Student: Which surface of the target does this binder cover?

Tutor: It lies along a largely hydrophobic strand and the neighboring helices and loops of pyrimidine utilization protein D from Acinetobacter. All structures and binding outcomes here come from computation, and none from measurement.

Student: The target sequence is: MKYYIYPCSSQKDAPYLIFSSGLGGHASFWNPQLESLSTHFNIVTYDQEGCHQDSALLPAHYHMCDMANQVLHLLEHLQIHEFHMIGHALGGIIGMELAKQLKSSSITMLSLTLINAWDELDAHTQKCFDARIALLASAGAEAYIRAQALFLYPPAWISQNHSHIKNTEDIQLQGFPPKTNVFARLKALMHFQLQ

The starting minibinder, 92 residues long, is: GYINIIVYWFDDDGDYVVTIDIPVDDDDGTIDIDKTLELYPDDNEDVTVVVVDDDDDVVLILTVPGPNGRSHIILLSNDDDDDNSILFFLSS

Predicted structure:
Amino acid sequence: MKYYIYPCSSQKDAPYLIFSSGLGGHASFWNPQLESLSTHFNIVTYDQEGCHQDSALLPAHYHMCDMANQVLHLLEHLQIHEFHMIGHALGGIIGMELAKQLKSSSITMLSLTLINAWDELDAHTQKCFDARIALLASAGAEAYIRAQALFLYPPAWISQNHSHIKNTEDIQLQGFPPKTNVFARLKALMHFQLQ
Amino acid sequence: GYINIIVYWFDDDGDYVVTIDIPVDDDDGTIDIDKTLELYPDDNEDVTVVVVDDDDDVVLILTVPGPNGRSHIILLSNDDDDDNSILFFLSS
């Protein structure tokens, strides 16, 4: 498990803030936020399971609770007993699952901030994921990665930032995880239900 | 469109929830500061919005109150050069 700690610069007893990224699963999504927030928090970011080129294969019955268990294990390893959490999209759903798991725990989630997460999967989001899954399954990793921006960004932004997008896609394609891991994570996300 | 932000506070007396929708331009994703100020005027009970003009950037500062005198401070920015928005989270 890869994680990164950015100690608070202003106080020793600063609260912990845990970041959870979206579908790509990389801690680096949060890099622009780290300088500002590390003035007031001990920051932890982590790479989600199965999201690197050399990652082990995920189990066939992979669920959102397994993604939340990764964060629980990280908290136990770091001996963090109280924390705030921020989740973007998928990371927000991980946070909601973790909050449910912690109800019977001595570890306390003080707050959870969801950014562009969904509390239920609406029809438009489902169509987007269905299309992206079909593309990966039928046309492969390059087609999946090259189409990704269409689902993430506004048209004008894509046109204005095509060189940056291409560079990001090239990096993501070079480091693309095992295809079965991508499907396992998408399946976990698509079948998630808050109970 | 919107940037949707939901803040949960987990307190002994019960959970506390604030939902924030920040309007953005549908074409380029930039934050619509004028519409944001219309949605969250100075007398809004849940969210305080302040606009800071920092030489190269215009920044929204969102103060989201929680129970027991706690709050989160969230910064959102339209950047002309490289960054379309920056999210910062502070707890007091």
């Amino acid at each position: 498990m890869k994680y990164y700690i950015y100690p608070c610069s202003s106080q020793k007893d600063a609260p912990y803030l845990i970041f959870s990224s979206g579908l790509g699963g990389h801690a680096s999504f949060w890099n622009p936020q780290l300088e500002s927030l590390s003035t007031h928090f001990n920051i932890v970011t982590y790479d989600q399971e199965g999201c690197h080129q050399d990652s082990a294969l995920l189990p066939a019955h992979y669920h959102m609770c397994d993604m939340a268990n990764q964060v629980l294990h990280l908290l136990e390893h770091l001996q963090i007993h109280e924390f705030h959490m921020i989740g973007h999209a998928l990371g927000g759903i991980i946070g909601m699952e973790l909050a449910k798991q912690l109800k019977s725990s001595s570890i306390t989630m003080l707050s959870l901030t969801l950014i562009n997460a969904w509390d239920e999967l609406d029809a438009h989001t489902q169509k987007c994921f269905d299309a992206r899954i079909a593309l990966l399954a039928s046309a492969g990793a390059e087609a999946y990665i090259r189409a990704q921006a269409l689902f993430l960004y506004p048209p004008a932004w894509i046109s204005q930032n095509h060189s940056h997008i291409k560079n990001t896609e090239d990096i993501q394609l070079q480091g693309f995880p095992p295809k079965t891991n991508v499907f396992a994570r998408l399946k976990a996300l698509m079948h998630f239900q808050l109970q | 469109g919107y940037i949707n932000i939901i803040v949960y506070w987990f307190d002994d007396d019960g959970d506390y929830v604030v939902t924030i929708d920040i309007p953005v331009d549908d074409d380029d994703g930039t934050i619509d500061i004028d519409k944001t100020l219309e949605l969250y005027p100075d007398d809004n009970e849940d969210v305080t919005v302040v606009v800071v003009d920092d030489d190269d950037d215009v920044v929204l500062i969102l103060t989201v109150p929680g129970p027991n005198g706690r709050s989160h401070i969230i910064l959102l920015s339209n950047d002309d050069d490289d960054d379309n928005s920056i999210l910062f989270f502070l707890s007091s």

How do they meet?

Tutor: The binder's first strand pairs, backbone to backbone, with target L110, L112, L114 and N116. Its sixth strand rests against target L37, F41 and their neighbors.

Student: What happens with the binder mutations Y8W, W9Y, N84W and F89V?

Tutor: Originally, Y8 contacts target L114, W9 meets target S111, N84 has no steady partner, and F89 nestles among target L37, F41, I86 and T113. This mutant is less likely to bind, by the model. W8 packs against target L112, but the other new residues only graze the surface. Valine may be too small to replace F89.

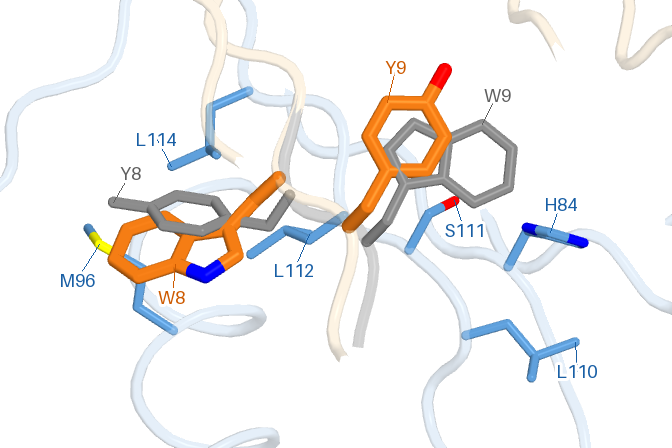
Y8W and W9Y near target S111, L112 and L114, with old side chains gray, new ones orange and target residues blue. Throughout, dashed lines are the polar contacts of just the one model drawn; the description keeps to bonds found in a majority of the models.

Student: And D28K with H72Q?

Tutor: Loop residue D28 brushes target P154, A156 and W157, while H72, in the fifth strand, hydrogen-bonds to target S111. The pair is computed to be unfavorable. K28 skims target W157 and Q72 bonds to both target S111 and T113, so the contacts offer no clear explanation.

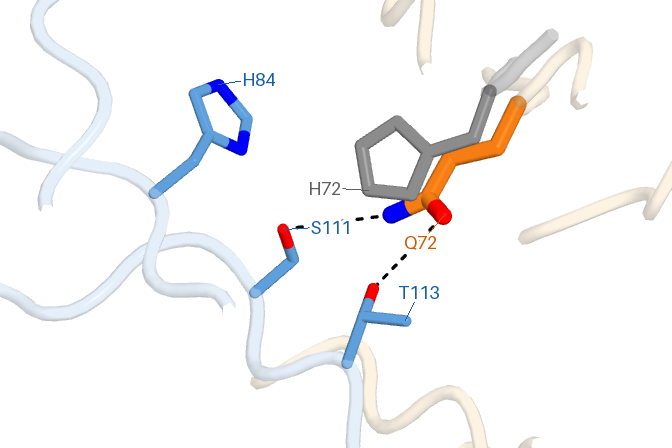
H72Q beside target H84, S111 and T113.

Student: What about W9F, D28T, L87A and L90F?

Tutor: W9 and D28 sit as before. L87 contacts target Q33 and I115, and L90 meets target H40 and F41. By the model, binding is less likely. F90 reaches target L17, F41 and H84, but the other three make only glancing contact, so lost packing may outweigh that gain.

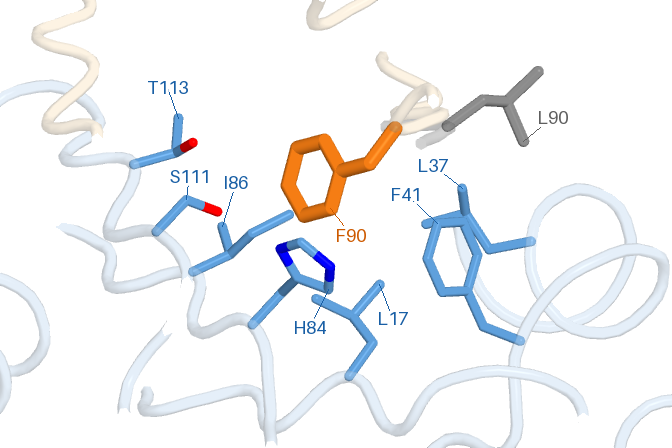
L90F among target L17, F41 and H84.

Student: How do I5V and F10E fare?

Tutor: I5 grazes the target strand, whereas F10 packs against target A99, M109, S111 and L112. The mutant is computed to be highly unfavorable. No reliable pose emerges, plausibly because a charged glutamate suits that mostly nonpolar site poorly.

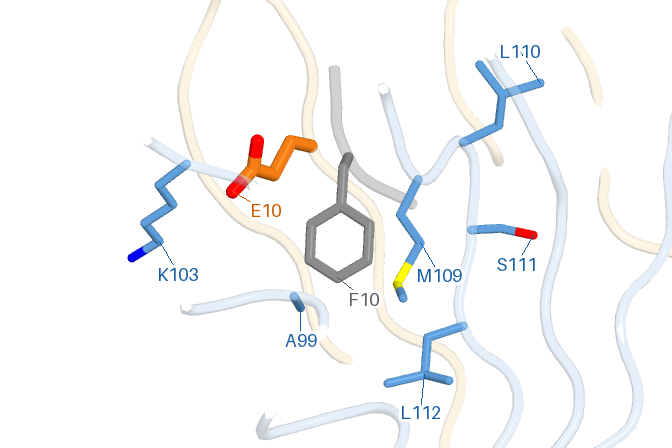
F10E with target A99, M109 and L112.

Student: Suppose I5V comes with V7L, Y8H and L90A?

Tutor: Like I5, V7 only skims the target strand, while Y8 and L90 pack as in the start. Binding is far less likely, by the model. L7 meets target T113 and H8 keeps the backbone pairing, but A90 scarcely reaches target F41, and binder H72 loses its hydrogen bond. Those losses may contribute.

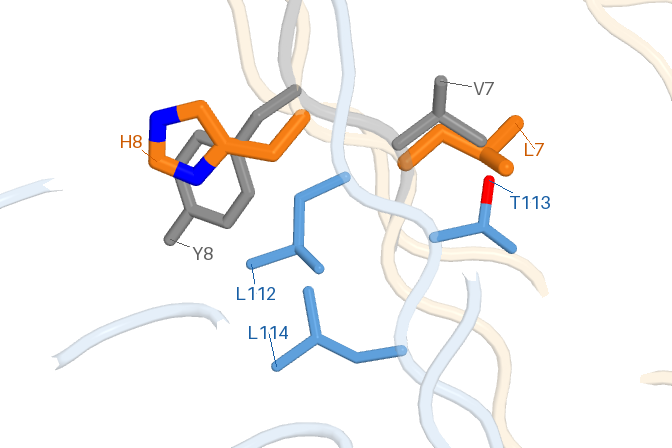
Y8H and V7L along target L112, T113 and L114.

Student: What do S71E and F88G do?

Tutor: S71, in the fifth strand, has no steady contact, and F88 leans on target S36 and L37. This pair is computed to be favorable, and the mutant becomes the parent sequence. E71 finds no partner and G88 hardly meets target L37, leaving the gain unexplained. Perhaps glycine lets the sixth strand settle differently.

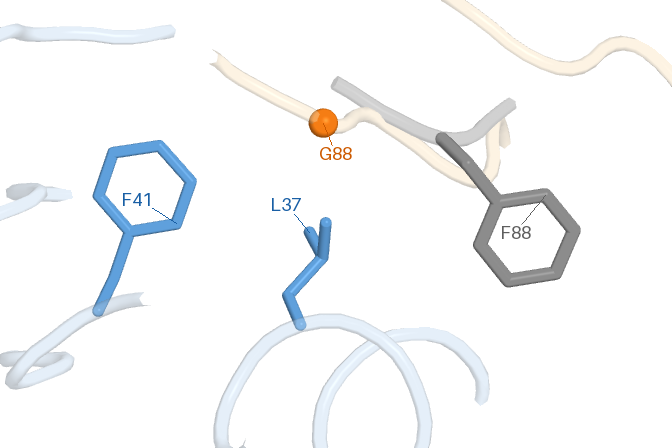
F88G near target L37 and F41, with the old binder overlaid on the new pose.

Student: From that parent sequence, what about I6L and W9Q?

Tutor: I6 pairs with target L114, and W9 now rests on target H84 and S111. The model makes this mutant much less likely to bind. L6 keeps its contacts, but Q9 loses the packing, the pose shifts, and binder F89 moves toward target F29 and W30. The large indole may help hold the alignment.

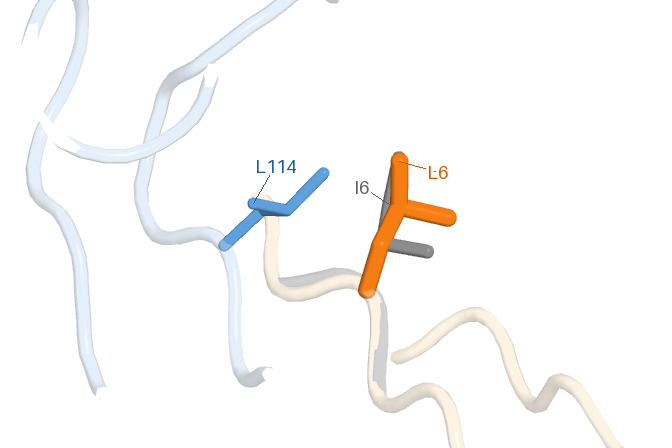
I6L against target L114.

Student: And N84D with S85W?

Tutor: In this loop, N84 lacks a steady partner and S85 brushes target Q33. The change is computed to be about neutral and is not kept. D84 meets target P32, and W85 makes a backbone hydrogen bond to target Q33, apparently with little net benefit.

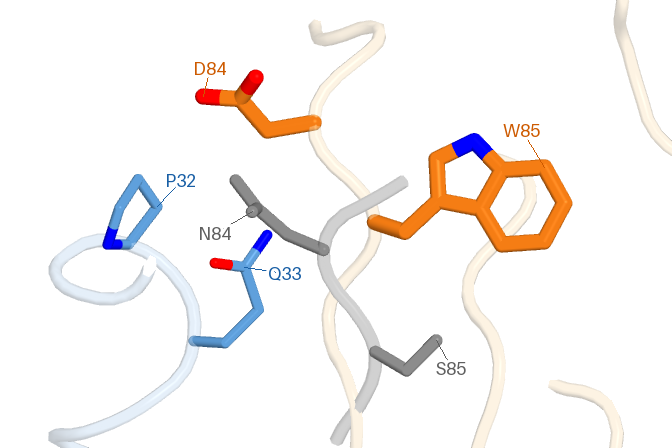
S85W and N84D near target P32 and Q33, with the old binder overlaid.

Student: What follows from V7M and L87R?

Tutor: Both old residues make light contact, V7 with target L112 and T113, and L87 with target Q33 and L37. The computed effect is strongly unfavorable. M7 adds nothing, and R87 makes a backbone hydrogen bond to target S36. A charge near target L37 may be costly.

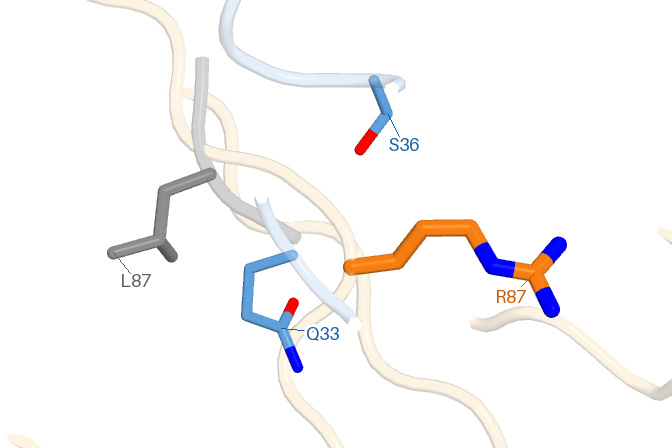
L87R near target Q33 and S36, with the old binder overlaid.

Student: How about D82E, D83T, I86P and L87A?

Tutor: D82 skims target Y153, W157 and H164, D83 has no steady partner, and binder I86 makes a backbone hydrogen bond to target Q33, which L87 brushes. This mutant is far less likely to bind, by the model. P86 meets target I115, A87 takes over the bond, and binder F10 trades target A99 for L110. Proline may constrain the loop awkwardly.

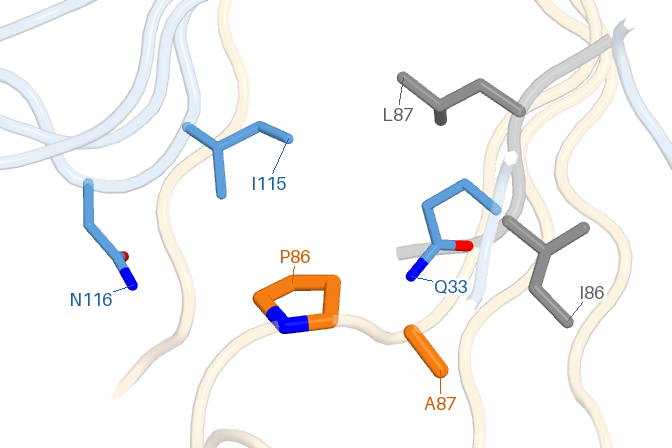
I86P and L87A near target Q33 and I115, with the old binder overlaid.

Student: And N4Q with H72L?

Tutor: N4 bonds through the backbone with target N116, and H72 bonds to target S111. Together the mutations are computed to be unfavorable. Q4 preserves its bonds, but leucine's side chain cannot hydrogen-bond, and binder W9 leaves target H84. The earlier Q72 mutant keeps its bond yet also falls behind, so histidine's shape may matter too.

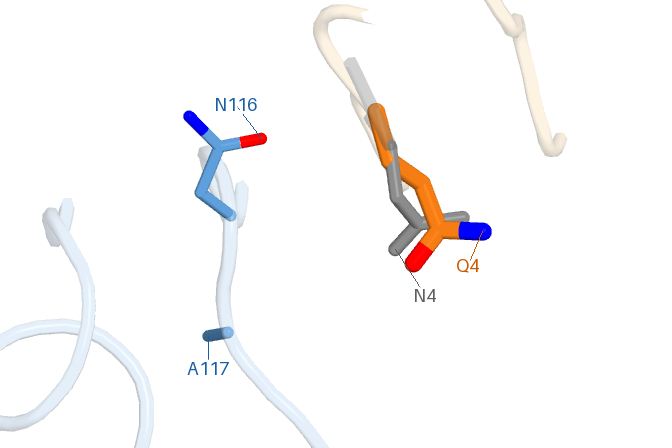
N4Q beside target N116 and A117.

Student: What about D28T, D80W, D83P and L90F?

Tutor: In the parent sequence, D28 grazes target P154 and W157, and the others have no steady contact. By the model, this mutant is more likely to bind, so all four mutations carry forward. P83 packs against target F29 and H88, and F90 against target S38, T39 and H40, while T28 and W80 touch lightly. The added packing probably helps, although D28T and L90F also appear in an unfavorable mutant.

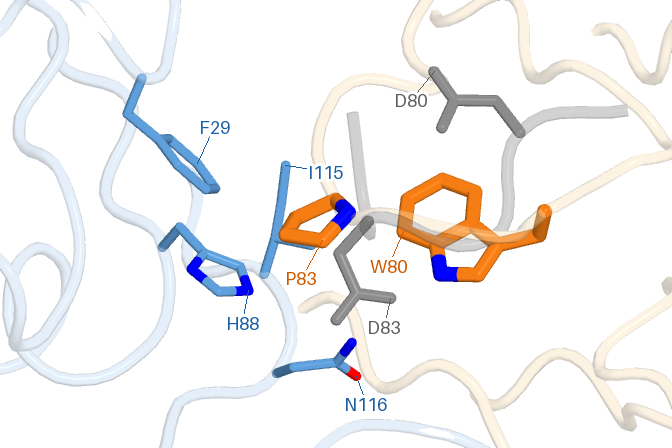
D83P and D80W near target F29, H88 and I115.

Student: What happens with I73P and S92N?

Tutor: Neither I73, in the fifth strand, nor the terminal S92 has a steady target partner. The pair is computed to be very unfavorable. The pose shifts, with P73 on target F41 and N92 bonded to target L23, while binder H72 loses its bond. Proline lacks a backbone NH and may disrupt the strand.

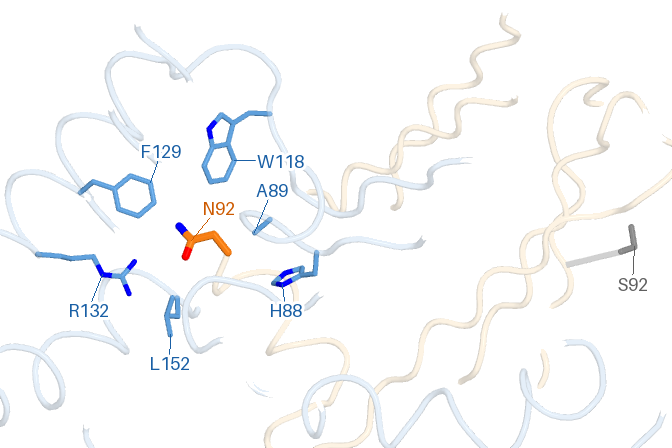
S92N near target H88, W118 and F129, with the old binder overlaid.

Student: And G29L with L75A?

Tutor: Loop residue G29 brushes target P154, and L75, in the fifth strand, has no steady contact. Binding becomes less likely, by the model. L29 packs against target Y153, P154 and W157, A75 grazes target Q33, and the pose shifts. Losing glycine's flexibility or leucine's bulk could be responsible.

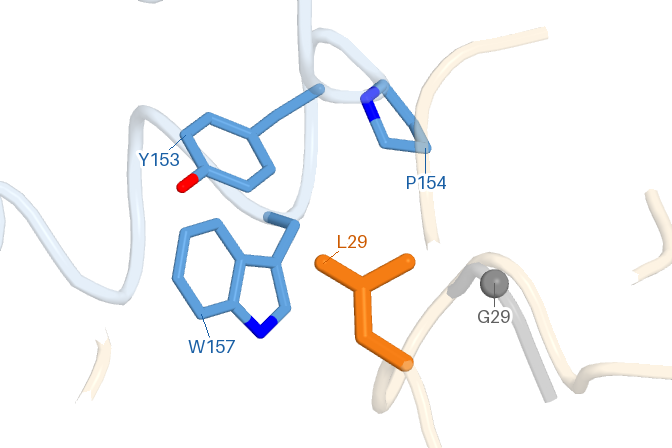
G29L against target Y153, P154 and W157.

Student: How do N4I, W9Y, I86L and L87R fare?

Tutor: In the parent sequence, N4 pairs with target N116 and W9 rests on target H84 and S111. Binder I86 contacts target Q33, L37 and I115, and L87 pairs with the backbone of target S38. By the model, this mutant is far less likely to bind. I4 keeps its bonds, but the pose shifts: Y9 loses target H84, L86 retains only target I115, and R87 leaves target S38 to skim the area around target Y153. Both R87 mutants fare poorly, so arginine may be unsuitable here, though neither isolates it.

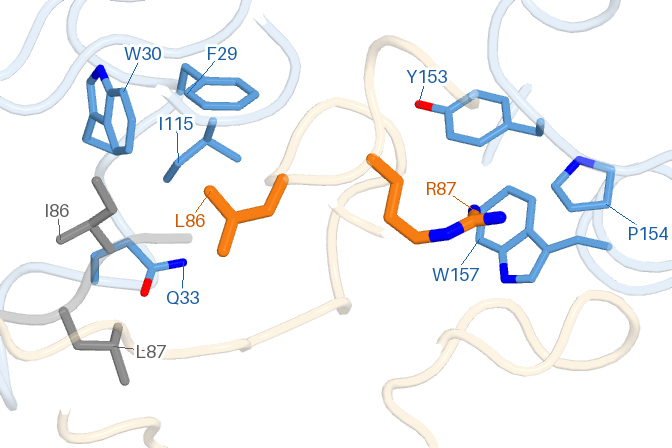
I86L and L87R near target Q33, I115, Y153 and W157, with the old binder overlaid.

Student: What if G29L comes with S92N?

Tutor: Again G29 starts out skimming target P154, and S92 has no partner. This mutant is computed to be unfavorable. L29 meets target P154 and W157, while N92 stays unengaged. Both L29 mutants fall behind despite extra packing, suggesting that this loop prefers glycine.

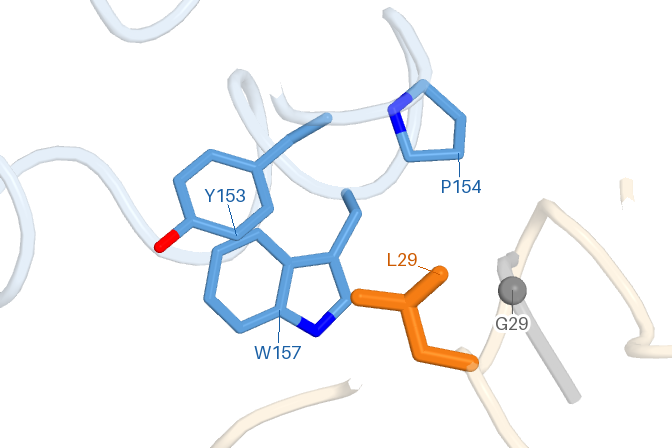
G29L beside target Y153, P154 and W157.

Student: Which design is best overall?

Tutor: The one combining S71E and F88G with D28T, D80W, D83P and L90F. By the model, it is far more likely to bind than the start, and its interface is predicted with confidence.

Its sequence is: GYINIIVYWFDDDGDYVVTIDIPVDDDTGTIDIDKTLELYPDDNEDVTVVVVDDDDDVVLILTVPGPNGREHIILLSNDWDDPNSILGFFSS

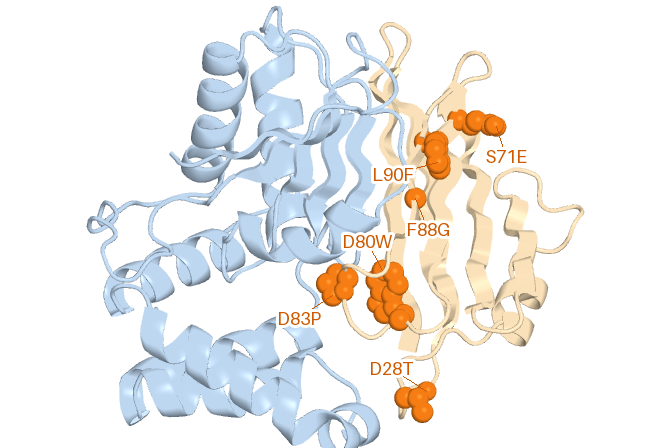
The final complex, with the target pale blue, the binder pale orange and side chains that differ from the start as orange spheres.

Student: So what does this target want from a binder?

Tutor: The predictions favor backbone pairing through binder positions 4, 6, 8 and 10, with aromatic F10 against target A99 and M109, bulky W9 over target H84, and H72 bonding to target S111. Alongside, they favor aromatic F89 against target L17 and F41, nonpolar packing from binder P83, I86 and F90, and a small residue at position 88.

They disfavor mutants that shrink binder W9 or F89, put charge at 10 or 87, place proline at 73 or 86, or swap G29 for leucine. Because the mutations come in groups, each of these preferences remains an inference.